Changing a nanobody at its interface with a cysteine hydrolase family protein

The starting design was a 121-residue nanobody set against a loop, a strand and a helix of a cysteine hydrolase family protein from Enterocloster clostridioformis. Structures and effects on binding were all computed, not measured, and residues are numbered sequentially along each chain.

Target sequence: MNTALVIIDIQNDYFPQGKCELFQSEQALKVTKRLLEHFRERKLPIFYVQHISSEGAAFFLPNTKGVQLHKEIEPLSSEYIIVKHTPNSFHETTLQEKLTSLSIKNLVMCGMMTHMCVDTTGRSRKSSLRRQVV

Starting nanobody: QVQLVESGGGLVQAGGSLRLSCAASGFTLSNAIIHWYRQAPGKEREWVAAIIGADDTTHYADSVKGRFTISRDNAKNTVYLQMNSLKPEDTAVYYCNVIVRVSPTTQDEYWGQGTQVTVSA

Predicted structure:
Amino acid sequence: MNTALVIIDIQNDYFPQGKCELFQSEQALKVTKRLLEHFRERKLPIFYVQHISSEGAAFFLPNTKGVQLHKEIEPLSSEYIIVKHTPNSFHETTLQEKLTSLSIKNLVMCGMMTHMCVDTTGRSRKSSLRRQVV
Amino acid sequence: QVQLVESGGGLVQAGGSLRLSCAASGFTLSNAIIHWYRQAPGKEREWVAAIIGADDTTHYADSVKGRFTISRDNAKNTVYLQMNSLKPEDTAVYYCNVIVRVSPTTQDEYWGQGTQVTVSA
Repeated sequence: MNTALVIIDIQNDYFPQGKCELFQSEQALKVTKRLLEHFRERKLPIFYVQHISSEGAAFFLPNTKGVQLHKEIEPLSSEYIIVKHTPNSFHETTLQEKLTSLSIKNLVMCGMMTHMCVDTTGRSRKSSLRRQVV
Repeated sequence: QVQLVESGGGLVQAGGSLRLSCAASGFTLSNAIIHWYRQAPGKEREWVAAIIGADDTTHYADSVKGRFTISRDNAKNTVYLQMNSLKPEDTAVYYCNVIVRVSPTTQDEYWGQGTQVTVSA
């Protein structure tokens, strides 16, 4: 388990008919599907980061279609799901703990990213972890 | 009611062997993500091995590769860690960890209470 794929926020509200459609959502899905296929073929670990908003938010509301992961990247039972409640995928989630405890050295990150893992420098450091954002 | 129970720990001399078991009840281990972790006093928890998915893909930490073997018996709903050529550095409490997909967007994570392994010089 040296390299892992991290898929960030590929959820229905960011797509056409969603509550917060993003301009490049379909392109991000396309790239994500290629990476997903590649990592599955090599039996490398795959992490899905799912954002769940608090009640009253504009999108990714609990128990809605909008919060669900896009059907074209549906996780297998052998793949990890990490729930987050903030824009930072590492803040108050188990992602860093899982990556460190599994001795993951390299990340390939894709999806709907507003921040990289280093947006909290000085607070959340990840020594020796190599990352590639796609 | 979900339970994970580790067993098989104990005292062994260096160079010896132990087989740990982790028996699950209340859910099925087939297709689950299963790990063994260990924690020595005063140290952080360390990942040891994983067995993942229906085809039993296995992974090992470098410190145990070639000495430890993880396996699963789905009929007994049990996962094993065979530990050979044990060293004093392997002394720790060993924990079974299971991640089970319970819906399209939800997975649950369970931990056993741990079993002590002590390797004397």

The binder's I33, H35, I99 and Q107 gathered around target Y80, on the strand. In CDR3, R101 hydrogen-bonded to the loop backbone at target P75 and L76. Framework Y37 and W47 lay against the helix at target S101 and L102, while salt bridges joined binder D55, R45 and E109 to target K43, E97 and K98, respectively.

Each mutant was compared with the parent sequence, meaning the best design so far. Every change named below is in the binder.

The first mutant combined A50L, D55Q, N97W and R101V, and its predicted hold on the target was far looser. No reliable placement emerged. Valine could not make arginine's hydrogen bonds to the target loop, and glutamine lacked the charge that paired with target K43, though neither loss was tested alone.

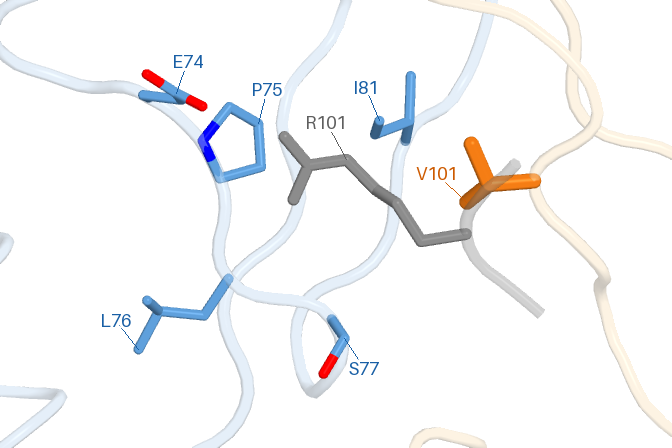
R101V is laid onto the parent's pose near target P75, L76 and S77, with the old side chain gray, the new one orange and target residues blue. Throughout, dashed lines are the polar contacts of just the one model drawn; the discussion ignores those that don't recur across predictions.

With N31Q and T57S, the predicted interaction was weakened. In CDR1, Q31 kept the backbone hydrogen bond to target S77 and added another bond to it. In CDR2, serine lacked threonine's methyl group and only grazed target K43, a loss that may have outweighed the new bond.

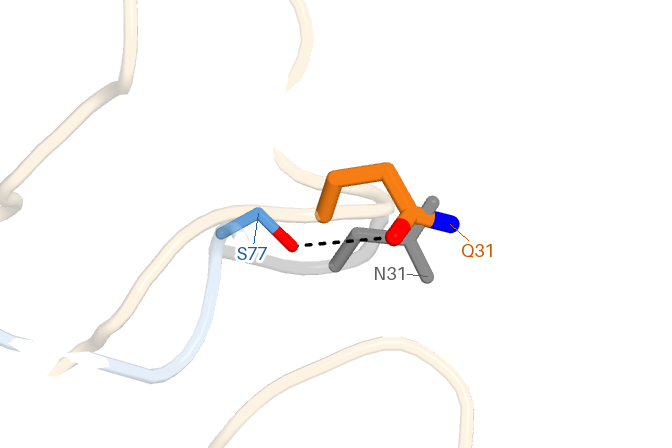
N31Q is shown beside target S77.

After I33W, I52N, H59V and Q107Y, modelled binding moved downward. The nanobody took a different pose, with W33 and N52 hydrogen-bonding to the target's loop backbone and Y107 lying against target P75 and I81. Positions 33 and 107 had both left target Y80, which V59 only brushed, so new bonds apparently did not replace that packing.

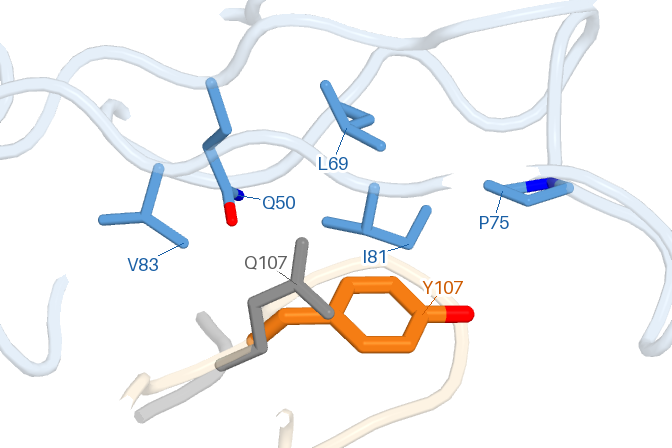
Q107Y is shown near target Q50, P75 and I81, with the old binder laid onto the new pose.

The I33L and H35R mutant was dropped, being predicted to bind far worse. It had no dependable pose. Both original CDR1 residues had rested on target Y80, and a long, charged arginine may have been a poor substitute for the compact histidine that also hydrogen-bonded to it.

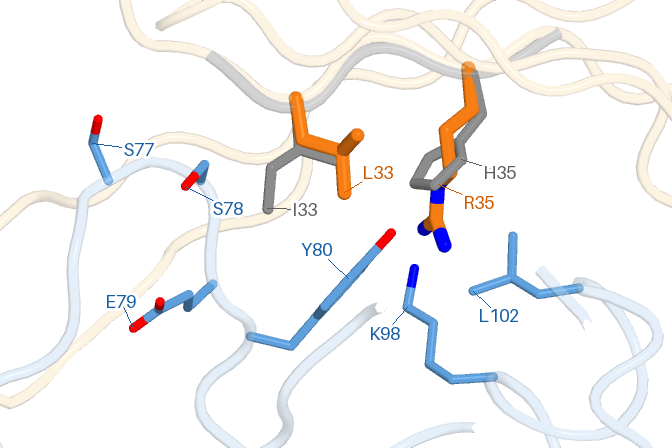
I33L and H35R are laid onto the parent's pose near target S78, E79, Y80 and L102.

Relative to the parent sequence, N31Q, I33D and H35S made a poorer predicted binder. The pose changed, and all three positions lost steady contact with the target. Small polar residues probably offered target Y80 too little surface, and D33 would have put a negative charge near target E79.

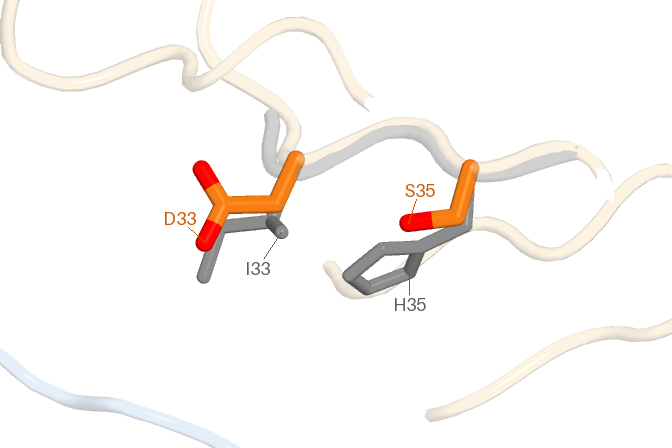
I33D and H35S are shown with the old binder laid onto the new pose and no target residue close enough to draw.

For I33V, D55W and P104I, the computed call was far worse. The model could not place this mutant with confidence. Valine shortened the side chain covering target S78 to Y80, and tryptophan could not form the salt bridge to target K43. The binder's P104 had only skimmed the target.

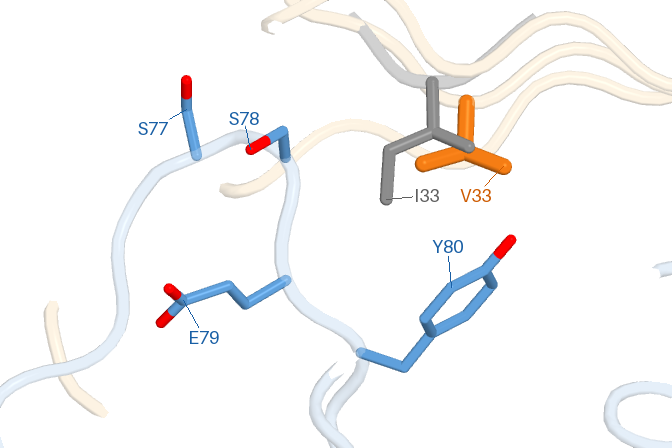
I33V is shown beside target S77, S78, E79 and Y80.

Changing to A32L, I52S and P104K left the predicted hold far looser. No trustworthy pose was found. Of the original residues, only I52 had made substantial contact, against target S78, and serine would have removed much of that surface. The old contacts say little about the other two changes.

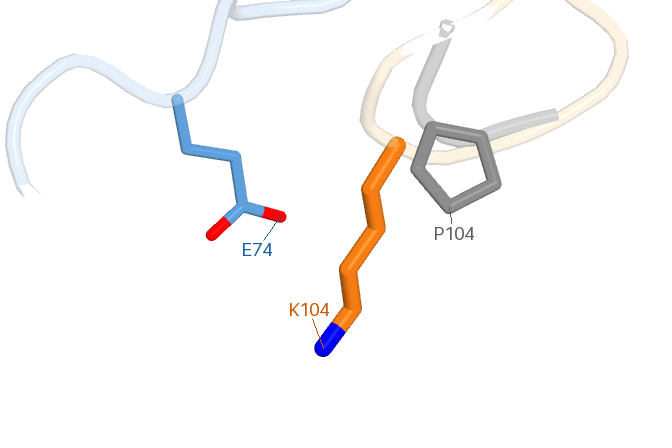
P104K is shown near target E74.

In the R101L, P104L, T106Y and E109D mutant, the expected interaction was greatly weakened. Its position on the target was unresolved. Leucine had no side-chain donor for the backbone of target P75 and L76, and aspartate kept the charge at 109 but shortened its reach toward target K98.

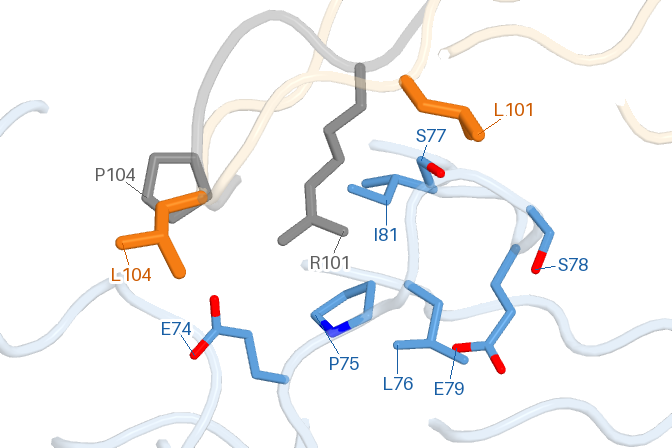
R101L and P104L are laid onto the parent's pose beside target E74 to E79 and I81.

Per the model, binding after P104Y, Q107Y and E109Y fell steeply. No convincing complex formed. The tyrosines removed the charge facing target K98 and replaced the glutamine that fitted along target Y80 and I81. Three large rings may also have been too much for this stretch of CDR3.

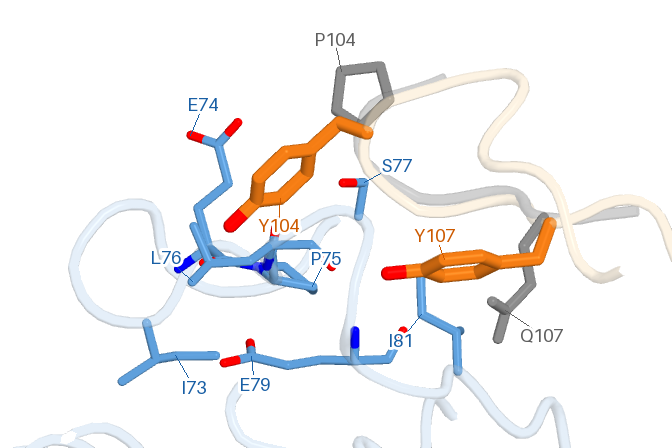
Q107Y and P104Y are laid onto the parent's pose near target E74, P75, E79 and I81.

The N97S, I99V and R101Q mutant was set aside as a weaker predicted binder. The shorter V99 no longer reached target Y80, and Q101 touched target S77 without hydrogen-bonding to the loop backbone. Binder R45 also lost its salt bridge to target E97. A new contact between binder T105 and target Q50 apparently did not compensate.

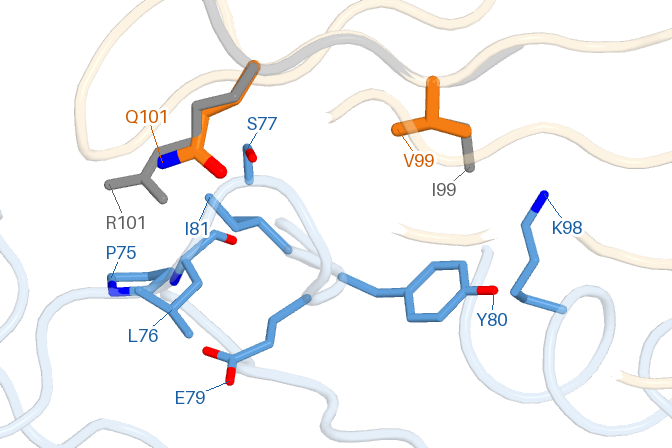
R101Q and I99V are shown near target P75, L76, S77 and Y80.

Together, I33F, D55E and R101G made a much poorer predicted binder than the parent sequence. The pose was too uncertain to interpret. Glutamate kept the charge that had faced target K43, but glycine removed the side chain that bonded to the target loop, and phenylalanine may have crowded target S78 to Y80.

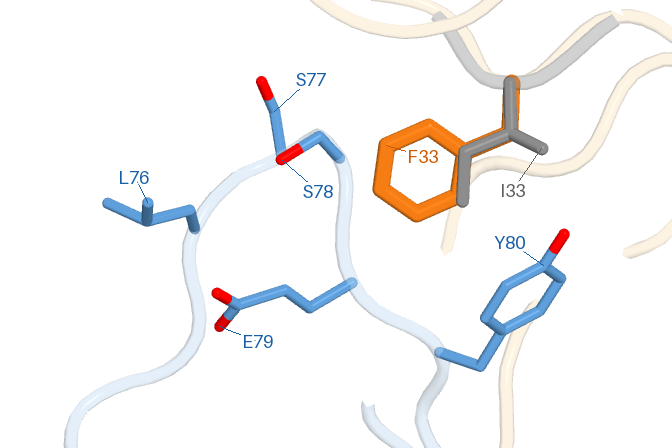
I33F is laid onto the parent's pose beside target L76 to Y80.

T57Y with Q107F drew a computed call of far worse. Again there was no reliable placement. Rigid rings had replaced a small residue against target K43 and a flexible one along target Y80 and I81. Like the earlier tyrosine mutants, this suggested that position 107 had little tolerance for aromatics.

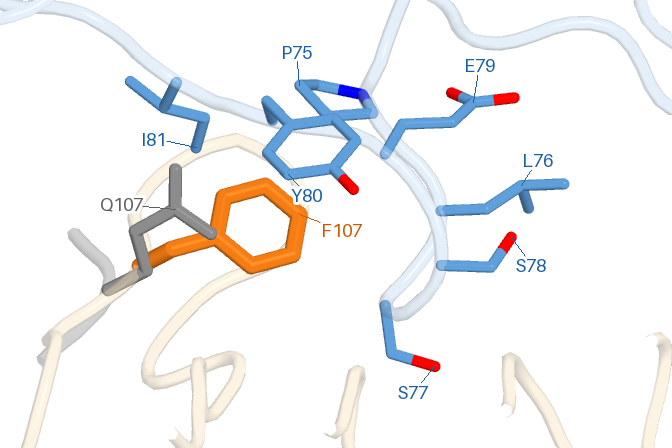
Q107F is laid onto the parent's pose near target E79, Y80 and I81.

The next changes were I52Y, I99L and R101Y, and the modelled hold was far looser. L99 still rested on target Y80, but Y52 only brushed target S78 and nearby residues. Y101 lay against target L76 and S77 without arginine's backbone hydrogen bonds, and binder Y37 came away from target S101. New contacts from binder H59 and P104 seemingly could not offset these losses.

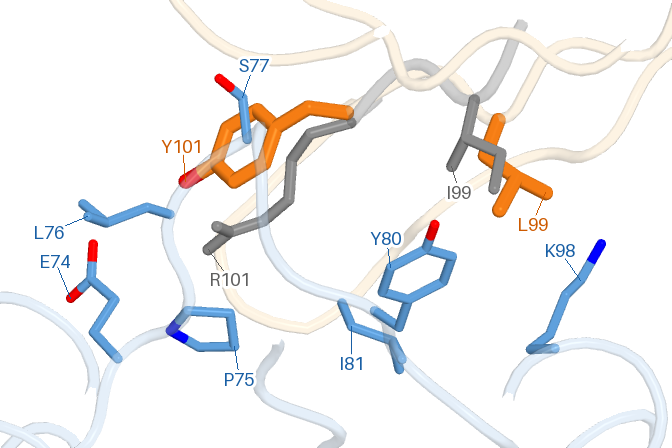
R101Y and I99L are shown near target P75, L76, S77 and Y80.

With T57I, T58I and T105N, the predicted interaction was strengthened, and this mutant became the parent sequence. N105 kept threonine's contact with target Q68 and also reached target L69, hydrogen-bonding to its backbone. I57 still lay against target K43, whose long aliphatic stem can suit a hydrophobic partner, while I58 made no steady contact. Binder P104 gained contact with target E74, and binder Y37 lost its hydrogen bond to target S101. The new backbone bond plausibly helped, but no change was isolated.

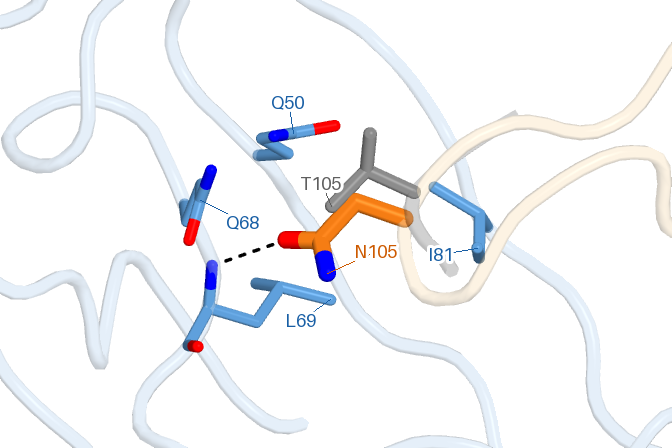
T105N is shown among target Q50, Q68, L69 and I81.

After R101Q and D108T, modelled binding moved upward, and both changes were carried forward. Arginine had been bonding to the backbone of target P75, L76 and E79. Glutamine kept the P75 bond, which it had lacked in the earlier R101Q mutant, and still touched target S77. Position 108 had no steady contact before or after, so the contacts did not explain the gain.

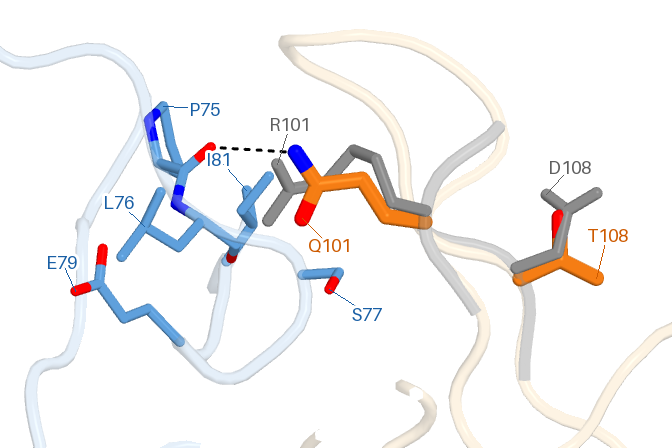
R101Q and D108T are shown near target P75, L76, S77 and E79.

The I33L and Q101V mutant was predicted to bind worse and was dropped. L33 still covered target S78 and Y80 and added E79, but V101 lost hold of the target loop. The pose shifted, breaking the bonds from binder N31 to target S77 and from binder D55 to target K43, although binder H59 gained one to the K43 backbone. The result fitted a need for a hydrogen-bond donor at 101.

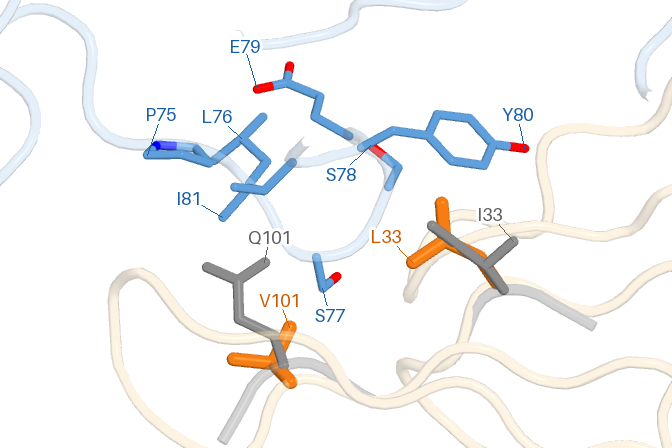
I33L and Q101V are shown beside target P75 to I81.

Relative to the parent sequence, I34V, I52L, Q101R and P104G made a better predicted binder, and all were kept. The restored arginine bonded to the backbone of target P75 and L76, and L52 preserved the contact with target S78. V34 had no steady contact, and G104 gave up proline's contact with target E74, perhaps letting CDR3 relax, since binder N105 now reached target I81. Binder A54 gained a backbone hydrogen bond to target S77, and binder H59 bonded to the backbone of target K43. The binder's N31 hydrogen bond and its R45 and D55 salt bridges were lost, so those were apparently dispensable here.

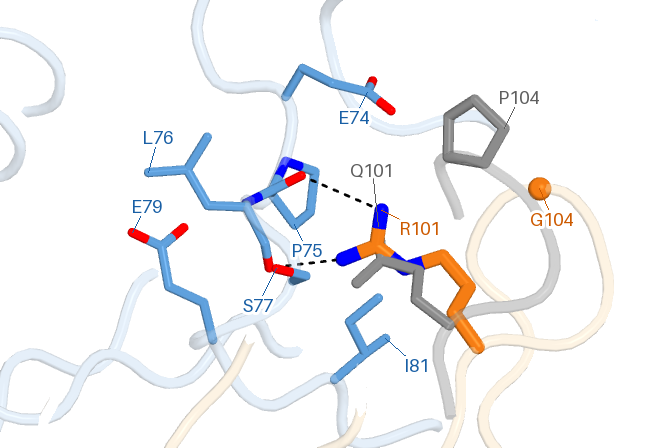
Q101R and P104G are shown near target E74, P75, L76 and S77.

That mutant was the best design overall, with a confidently modelled interface and predicted binding far better than at the start. It carried I34V, I52L, T57I, T58I, P104G, T105N and D108T.

Final nanobody: QVQLVESGGGLVQAGGSLRLSCAASGFTLSNAIVHWYRQAPGKEREWVAAILGADDIIHYADSVKGRFTISRDNAKNTVYLQMNSLKPEDTAVYYCNVIVRVSGNTQTEYWGQGTQVTVSA

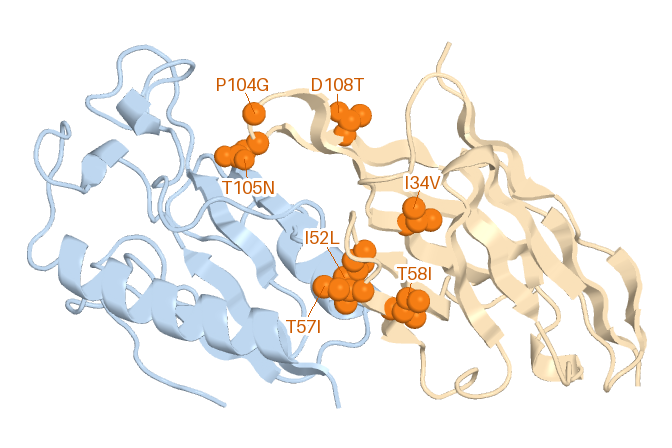
The whole final complex is shown with the target pale blue, the binder pale orange and side chains that differ from the start as orange spheres.

The predictions favored a binder that enclosed target Y80 with isoleucines at 33 and 99, a hydrogen-bonding histidine at 35, and a glutamine at 107 that also bonded to the target backbone. They favored a donor at binder position 101, arginine or glutamine, for the backbone around target P75, and asparagine at 105 near target L69 and I81. Aliphatic side chains suited binder positions 52 and 57, against target S78 and K43, while binder Y37, W47 and E109 held the helix at target S101, L102 and K98.

Because the changes came in groups, the cautions are inferences. The predictions argued against aromatics at binder positions 33, 52, 57 and 107, against valine, leucine, glycine or tyrosine at 101, and against shrinking the side chains around target Y80. Above all, they favored keeping that tyrosine covered and the neighboring loop backbone hydrogen-bonded.